Client: My target is a bacterial ATPase, or possibly one domain of it: MSHVIALMEKEAGLGYRLAGVDVRETPTPGEMGRQAMSLSRDPGVRLVILDEEIFRGLPEALQRTLEESRSPLYVPVPSLPLRKGAPRPEEYVARLIRRAVGYQIRIRR

My starting nanobody is: EVQLVESGGGLVQAGESLRLSCAASGSDSFILEMGWYRQPPGKQREGVAAISFDDTTDYAESVKGRFAISKANAKNTVYLQMNSLRPEDTAVYYCKVWKLRADYWGQGTQVTVSS

Computed backbone of the complex, before any changes:
Amino acid sequence: MSHVIALMEKEAGLGYRLAGVDVRETPTPGEMGRQAMSLSRDPGVRLVILDEEIFRGLPEALQRTLEESRSPLYVPVPSLPLRKGAPRPEEYVARLIRRAVGYQIRIRR
Amino acid sequence: EVQLVESGGGLVQAGESLRLSCAASGSDSFILEMGWYRQPPGKQREGVAAISFDDTTDYAESVKGRFAISKANAKNTVYLQMNSLRPEDTAVYYCKVWKLRADYWGQGTQVTVSS
Repeated sequence: MSHVIALMEKEAGLGYRLAGVDVRETPTPGEMGRQAMSLSRDPGVRLVILDEEIFRGLPEALQRTLEESRSPLYVPVPSLPLRKGAPRPEEYVARLIRRAVGYQIRIRR
Repeated sequence: EVQLVESGGGLVQAGESLRLSCAASGSDSFILEMGWYRQPPGKQREGVAAISFDDTTDYAESVKGRFAISKANAKNTVYLQMNSLRPEDTAVYYCKVWKLRADYWGQGTQVTVSS
């Protein structure tokens, strides 16, 4: 999905890749911030999924800046469930995208 | 809106040093990267050095080992220390600030290095 990018470390990204999401490996907050900046300038990107643990390592001012963005929408998410009978990766990603798009529509209205 | 105030340019002899400064003001949004570009006479603008919010730096090959970029976060100011200057470093030097959705450029400061 060229309109959806995931920023997370290698292992966390496997489920997203299997679901057809483009994953850019961002093992550190510094790399995540740089990728988030690059993606903000790509008009084809609608949604950026961020590994929450890495996202929380960003400077707080940057966290707020990303949370306020509307295009693209930045959505911090927990790592894919390690402790649950997880749904198939493509199902999890589809639900996540649907929620993010629905959430954005309501907040913008 | 970001306002960029550049200083430190001038005329120097080859082998000497200059330090450029650029102070950014006028916006409360986060600055992701600050840097320097230059335009030599008759040539296209080219990147010189950049420093990211996490202090990662990048340099053009032609200036590595001679130029050093740094910043003072409390002042939203980026510096370029230019050592061992050569006539080919002669250019208009531009400050650039990169925010999430927009770039801002300074008006430029002339650096001239004579033989």

How does it sit?

Consultant: The structures and binding effects here all come from computation, not measurement. Numbering runs sequentially along each chain, without an antibody scheme.

The nanobody lies against a largely helical surface. In CDR1, Phe30 rests on the target's Pro59, Ala61 and Leu62, and Leu32 on its Met37 and Leu62. In CDR2, Phe53 covers the target's Gly30, Gly33, Leu58, Pro59 and Leu62, while Asp54 and Thr56 engage its Arg34. From CDR3, Trp98 meets the target's Met37, Arg101 its Ser71 backbone, and Lys99, Leu100 and Asp103 its Arg41.

Client: Does F30V+D54Q make the binder less sticky?

Consultant: Yes, it is predicted to be less sticky, with no reliable pose. Valine has less reach than Phe30 toward the target's Pro59, Ala61 and Leu62, and neutral glutamine cannot keep Asp54's salt bridge to target Arg34. Either substitution could be responsible.

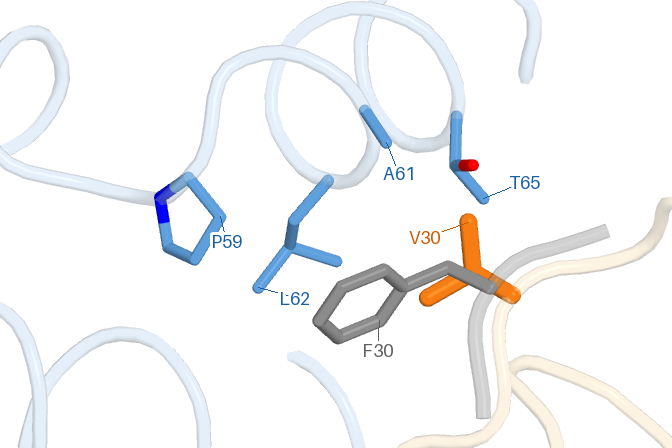
F30V overlaid on the earlier pose near target Pro59, Ala61 and Leu62, with the old side chain gray, the new one orange and target residues blue. In every panel, a dashed line is a polar contact in that particular model; some don't hold up in repeat predictions, and the text doesn't count them.

Client: Does binding rise after L100D+D103Q?

Consultant: No, predicted binding falls, and the placement becomes uncertain. Leu100 nestles against the target's Ser40, Thr65 and Leu66, where a charged aspartate would probably be poorly accommodated. Glutamine also gives up Asp103's salt bridge to target Arg41, so the two effects cannot be separated.

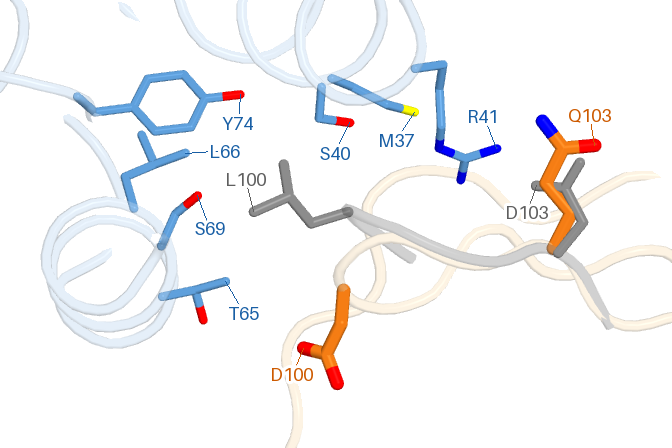
L100D+D103Q overlaid on the earlier pose near target Ser40, Arg41, Thr65 and Leu66.

Client: What does D54L do to complex formation?

Consultant: Complex formation is predicted to be disfavoured, and no dependable pose emerges. Asp54 touches target Gly30 and pairs with Arg34. Leucine is similar in size but uncharged, which suggests that the carboxylate matters here.

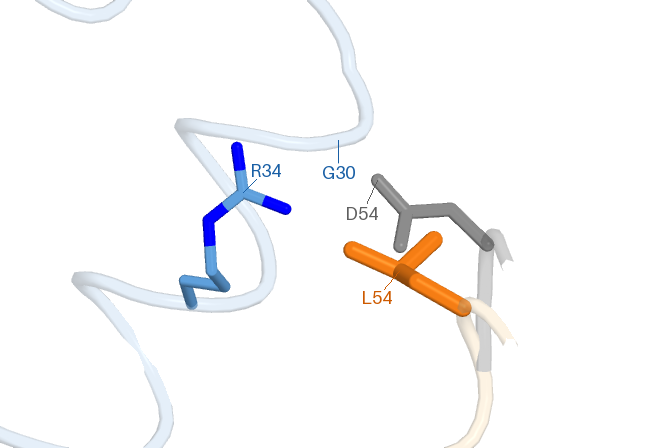
D54L beside target Gly30 and Arg34.

Client: Is the F53Y variant less sticky?

Consultant: Yes, less sticky in the prediction, with its docking unresolved. Phe53 in CDR2 lies over target Gly30 and Gly33, whose lack of side chains lets a ring approach the helix closely. Tyrosine's added hydroxyl may lack room or a hydrogen-bond partner there.

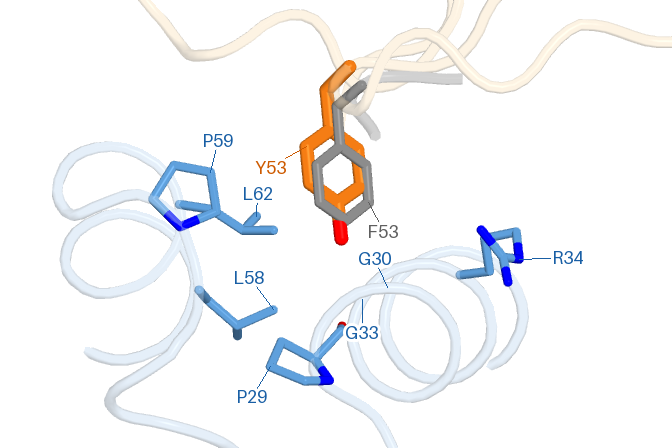
F53Y among target Gly30, Gly33, Leu58, Pro59 and Leu62.

Client: Does D103L raise binding?

Consultant: No, binding is expected to fall, and the pose is no longer trustworthy. Leucine cannot replace the salt bridge from Asp103 to target Arg41, so this CDR3 charge pair appears to help hold the complex.

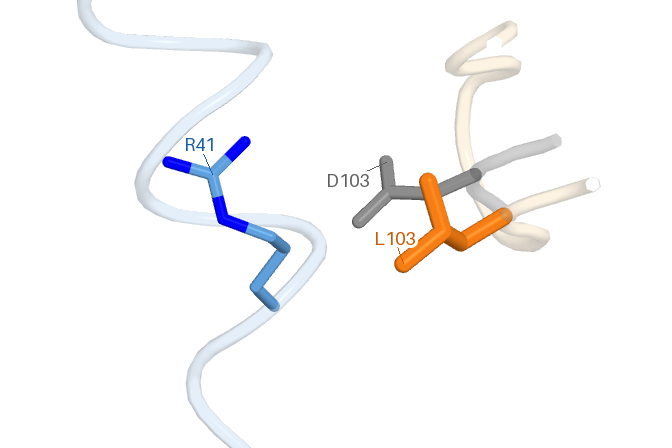
D103L beside target Arg41.

Client: How does F53V affect complex formation?

Consultant: It is predicted to disfavour it, leaving no clear binding mode. Valine is hydrophobic, but probably too short to span the target's glycines and its Leu58, Pro59 and Leu62 as Phe53 does.

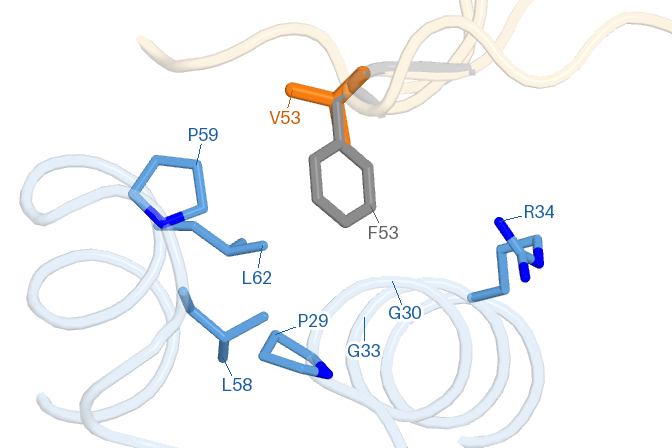
F53V overlaid on the earlier pose near target Gly30, Gly33 and Leu62.

Client: Does F53I reduce stickiness?

Consultant: Yes, predicted stickiness drops, again without a settled pose. Isoleucine is larger than valine, but branched where Phe53 is flat. The target's glycine patch seems to need shape as well as hydrophobicity.

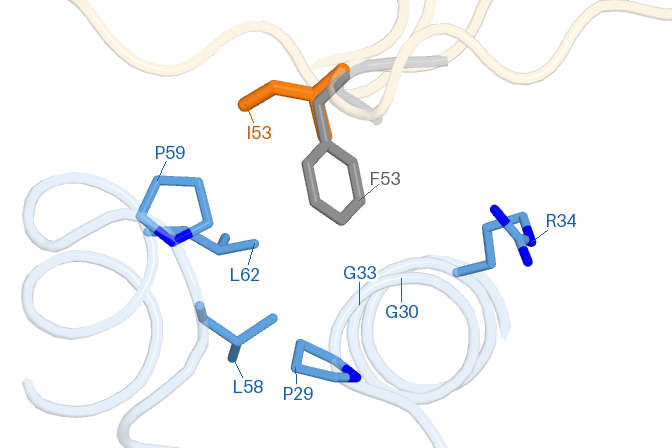
F53I overlaid on the earlier pose near target Gly30, Gly33 and Leu62.

Client: Does binding go up with L32A?

Consultant: No, computed binding goes down, and the binder has no definite placement. Leu32 in CDR1 bridges target Met37 and Leu62, and a lone methyl group would likely leave a gap between them.

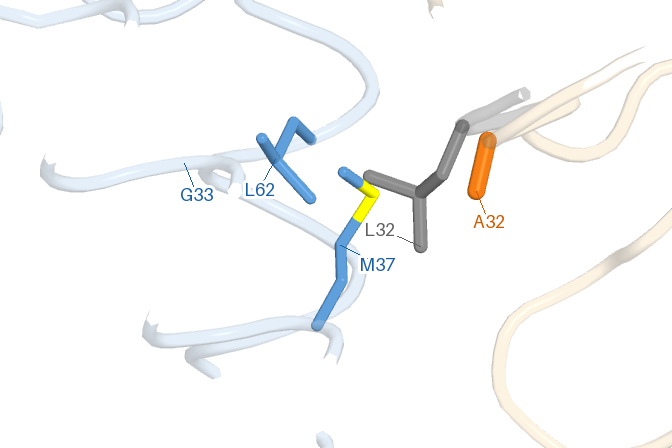
L32A near target Gly33, Met37 and Leu62.

Client: What is the outlook for the complex with F53R?

Consultant: Its formation is predicted to be disfavoured, with no credible pose. Arginine would bring a positive charge onto the nonpolar patch that Phe53 covers, close to the target's own Arg34. Both features plausibly count against it.

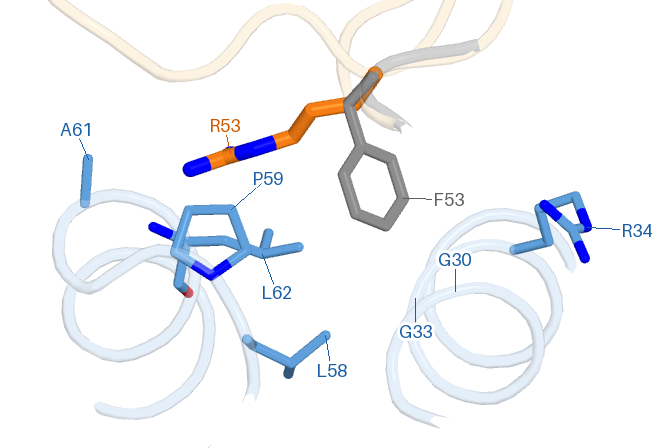
F53R overlaid on the earlier pose near target Gly30, Arg34 and Leu62.

Client: Is F53P+D103E less sticky?

Consultant: Yes, it is modelled as less sticky, and its position is uncertain. Proline removes Phe53's aromatic ring and constrains the CDR2 backbone. Glutamate retains Asp103's charge with a longer reach, but this pairing cannot tell us whether target Arg41 would accept it.

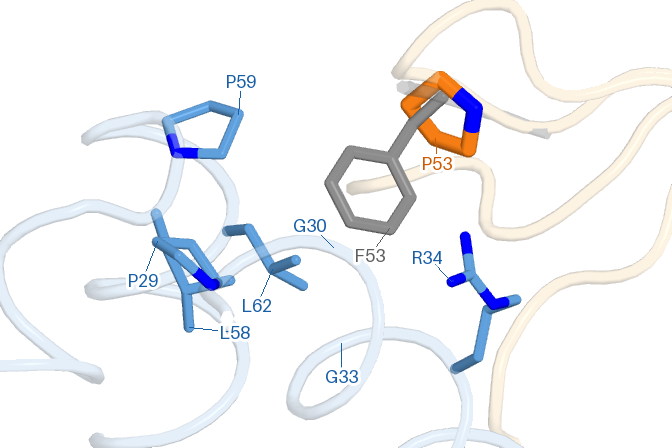
F53P overlaid on the earlier pose near target Gly30, Gly33 and Leu62.

Client: Does binding rise after F53Y+A102V?

Consultant: No, it is predicted to fall, with no convincing pose. Ala102 in CDR3 only grazes target Arg41. Tyrosine alone already loses ground at binder position 53, so valine offers no evident rescue, and its own effect is unknown. The starting design remains the running best.

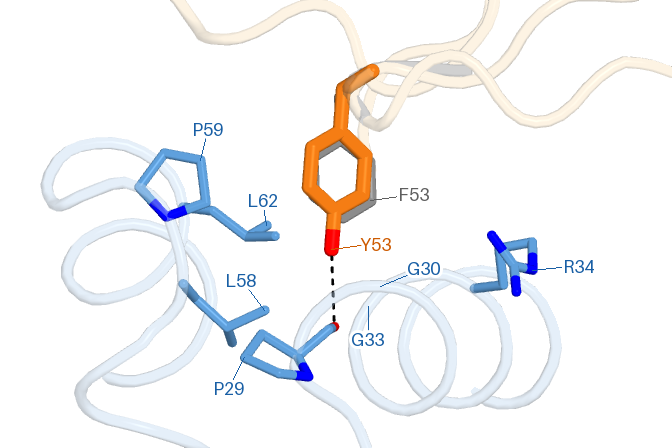
F53Y among target Gly30, Gly33, Pro59 and Leu62.

Client: What does T56V mean for complex formation?

Consultant: Complex formation is predicted to be strongly favoured, and this variant becomes the running best. Thr56 in CDR2 hydrogen-bonds to target Arg34, whereas valine, with a methyl in place of the hydroxyl, just brushes it. The contacts do not explain so large a gain. Possibly that hydrogen bond scarcely repays the cost of shedding water.

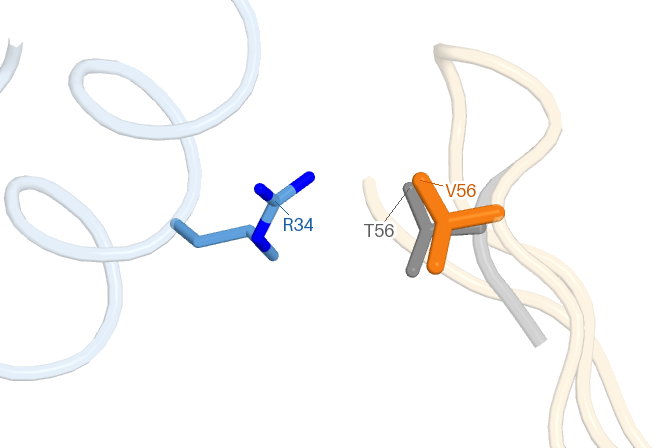
T56V beside target Arg34.

Client: On top of that, does S29T+K99E make it less sticky?

Consultant: No, it is predicted to become stickier, and both substitutions join the running best. Ser29 in CDR1 has no consistent target contact, while threonine lightly touches target Thr65. Glu99 keeps Lys99's backbone hydrogen bond to target Arg41, and the reversed charge may suit that arginine better, although no new salt bridge appears. The binder's Val56 also now packs against Arg34. Neither substitution can be credited alone.

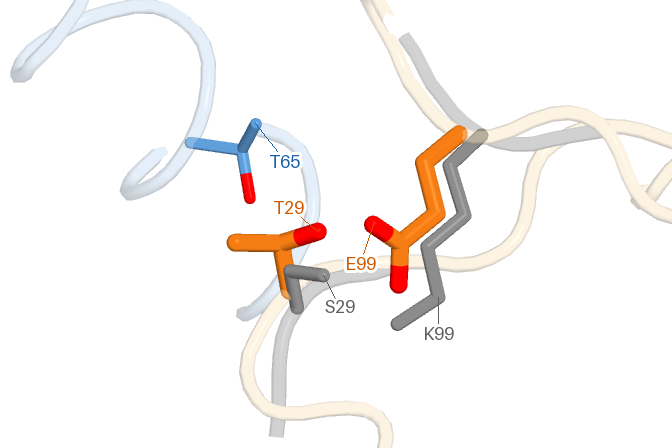
S29T+K99E, with target Thr65 drawn.

Client: Does adding F53H increase binding?

Consultant: No, predicted binding falls sharply relative to the running best, and the pose becomes unreliable. Histidine is flat like Phe53, but smaller and more polar, so it probably covers the target's glycines and leucines poorly.

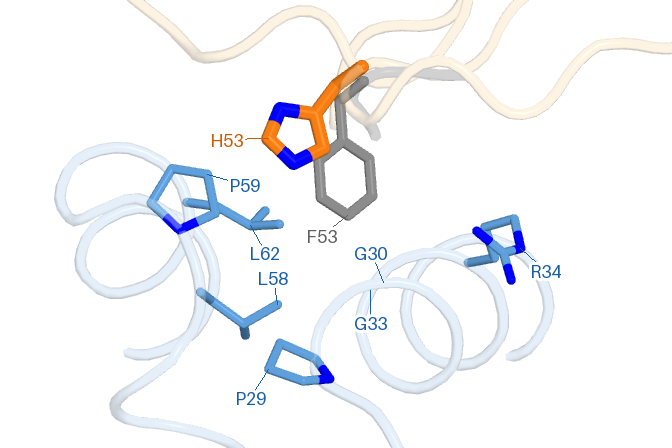
F53H overlaid on the earlier pose near target Gly30, Gly33, Leu58 and Leu62.

Client: How does S52W affect complex formation?

Consultant: It is predicted to favour it, giving a new running best. Ser52 in CDR2 contacts target Arg34, and tryptophan reaches both Arg34 and Met37, while the binder's Glu33 loses its contact with Met37. A broad indole ring suits the flanks of arginine and methionine, which may explain the gain.

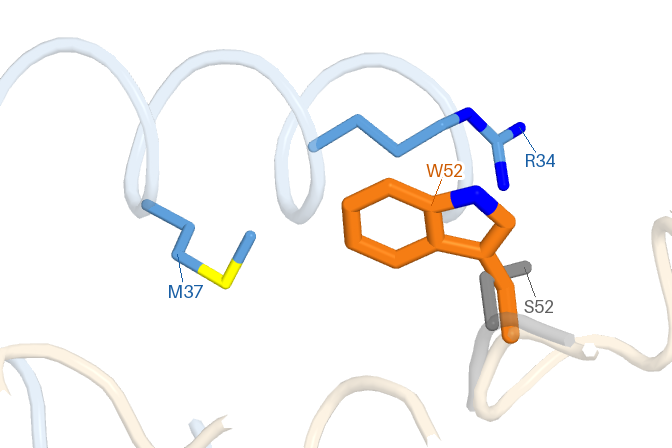
S52W beside target Arg34 and Met37.

Client: Is the D55G+A102R variant less sticky?

Consultant: No, it is predicted to be about equally sticky, so the running best stands. Neither aspartate nor glycine at binder position 55 holds a lasting target contact, and Arg102, like Ala102, only skims target Arg41. That fits two positions at the edge of the interface.

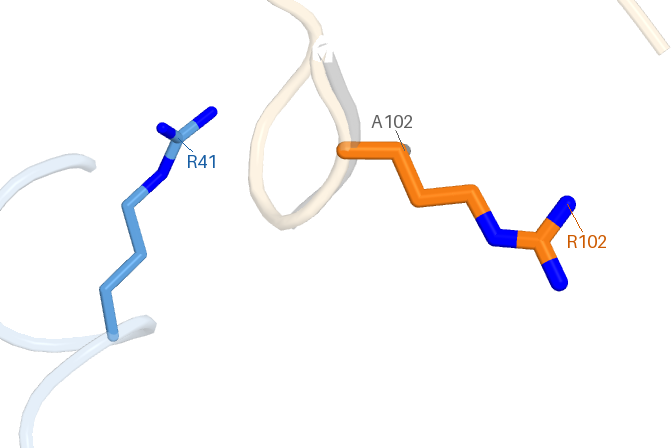
A102R beside target Arg41.

Client: Which design comes out best overall?

Consultant: The one carrying S29T+S52W+T56V+K99E, which has a confidently modelled interface and is predicted to bind far better than the start. Its sequence is: EVQLVESGGGLVQAGESLRLSCAASGSDTFILEMGWYRQPPGKQREGVAAIWFDDVTDYAESVKGRFAISKANAKNTVYLQMNSLRPEDTAVYYCKVWELRADYWGQGTQVTVSS

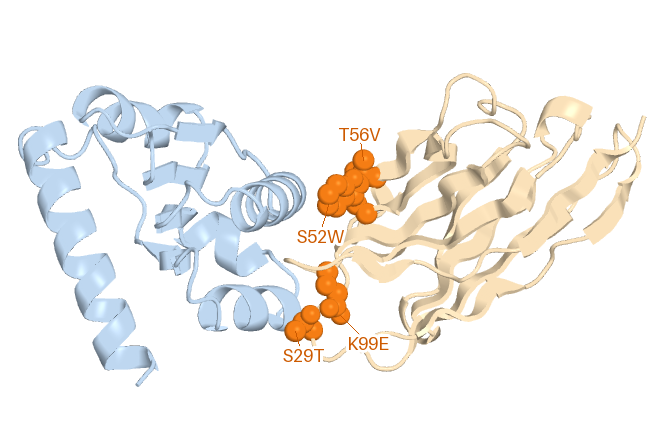
The whole final complex, with the target pale blue, the binder pale orange and side chains that differ from the start as orange spheres.

Client: So what does this target want from a binder?

Consultant: The predictions favour nonpolar packing flanked by acidic partners for two target arginines. Phe53 fits the patch around target Gly30, Gly33 and Leu62 better than any replacement tried, and Leu32 supplies bulk between target Met37 and Leu62. Asp54 pairs with target Arg34, and Asp103 with Arg41. Beside Arg34, the favoured binder residues are a small hydrophobic Val56 and a large aromatic Trp52 that also reaches Met37.

Phe30, Trp98 and Leu100 complete the binder's packing, though none is tested alone, and Thr29 and Glu99 are supported only as a pair. The predictions argue against shrinking Leu32, trading either salt-bridging aspartate for leucine, or putting branched, polar or charged side chains in place of Phe53.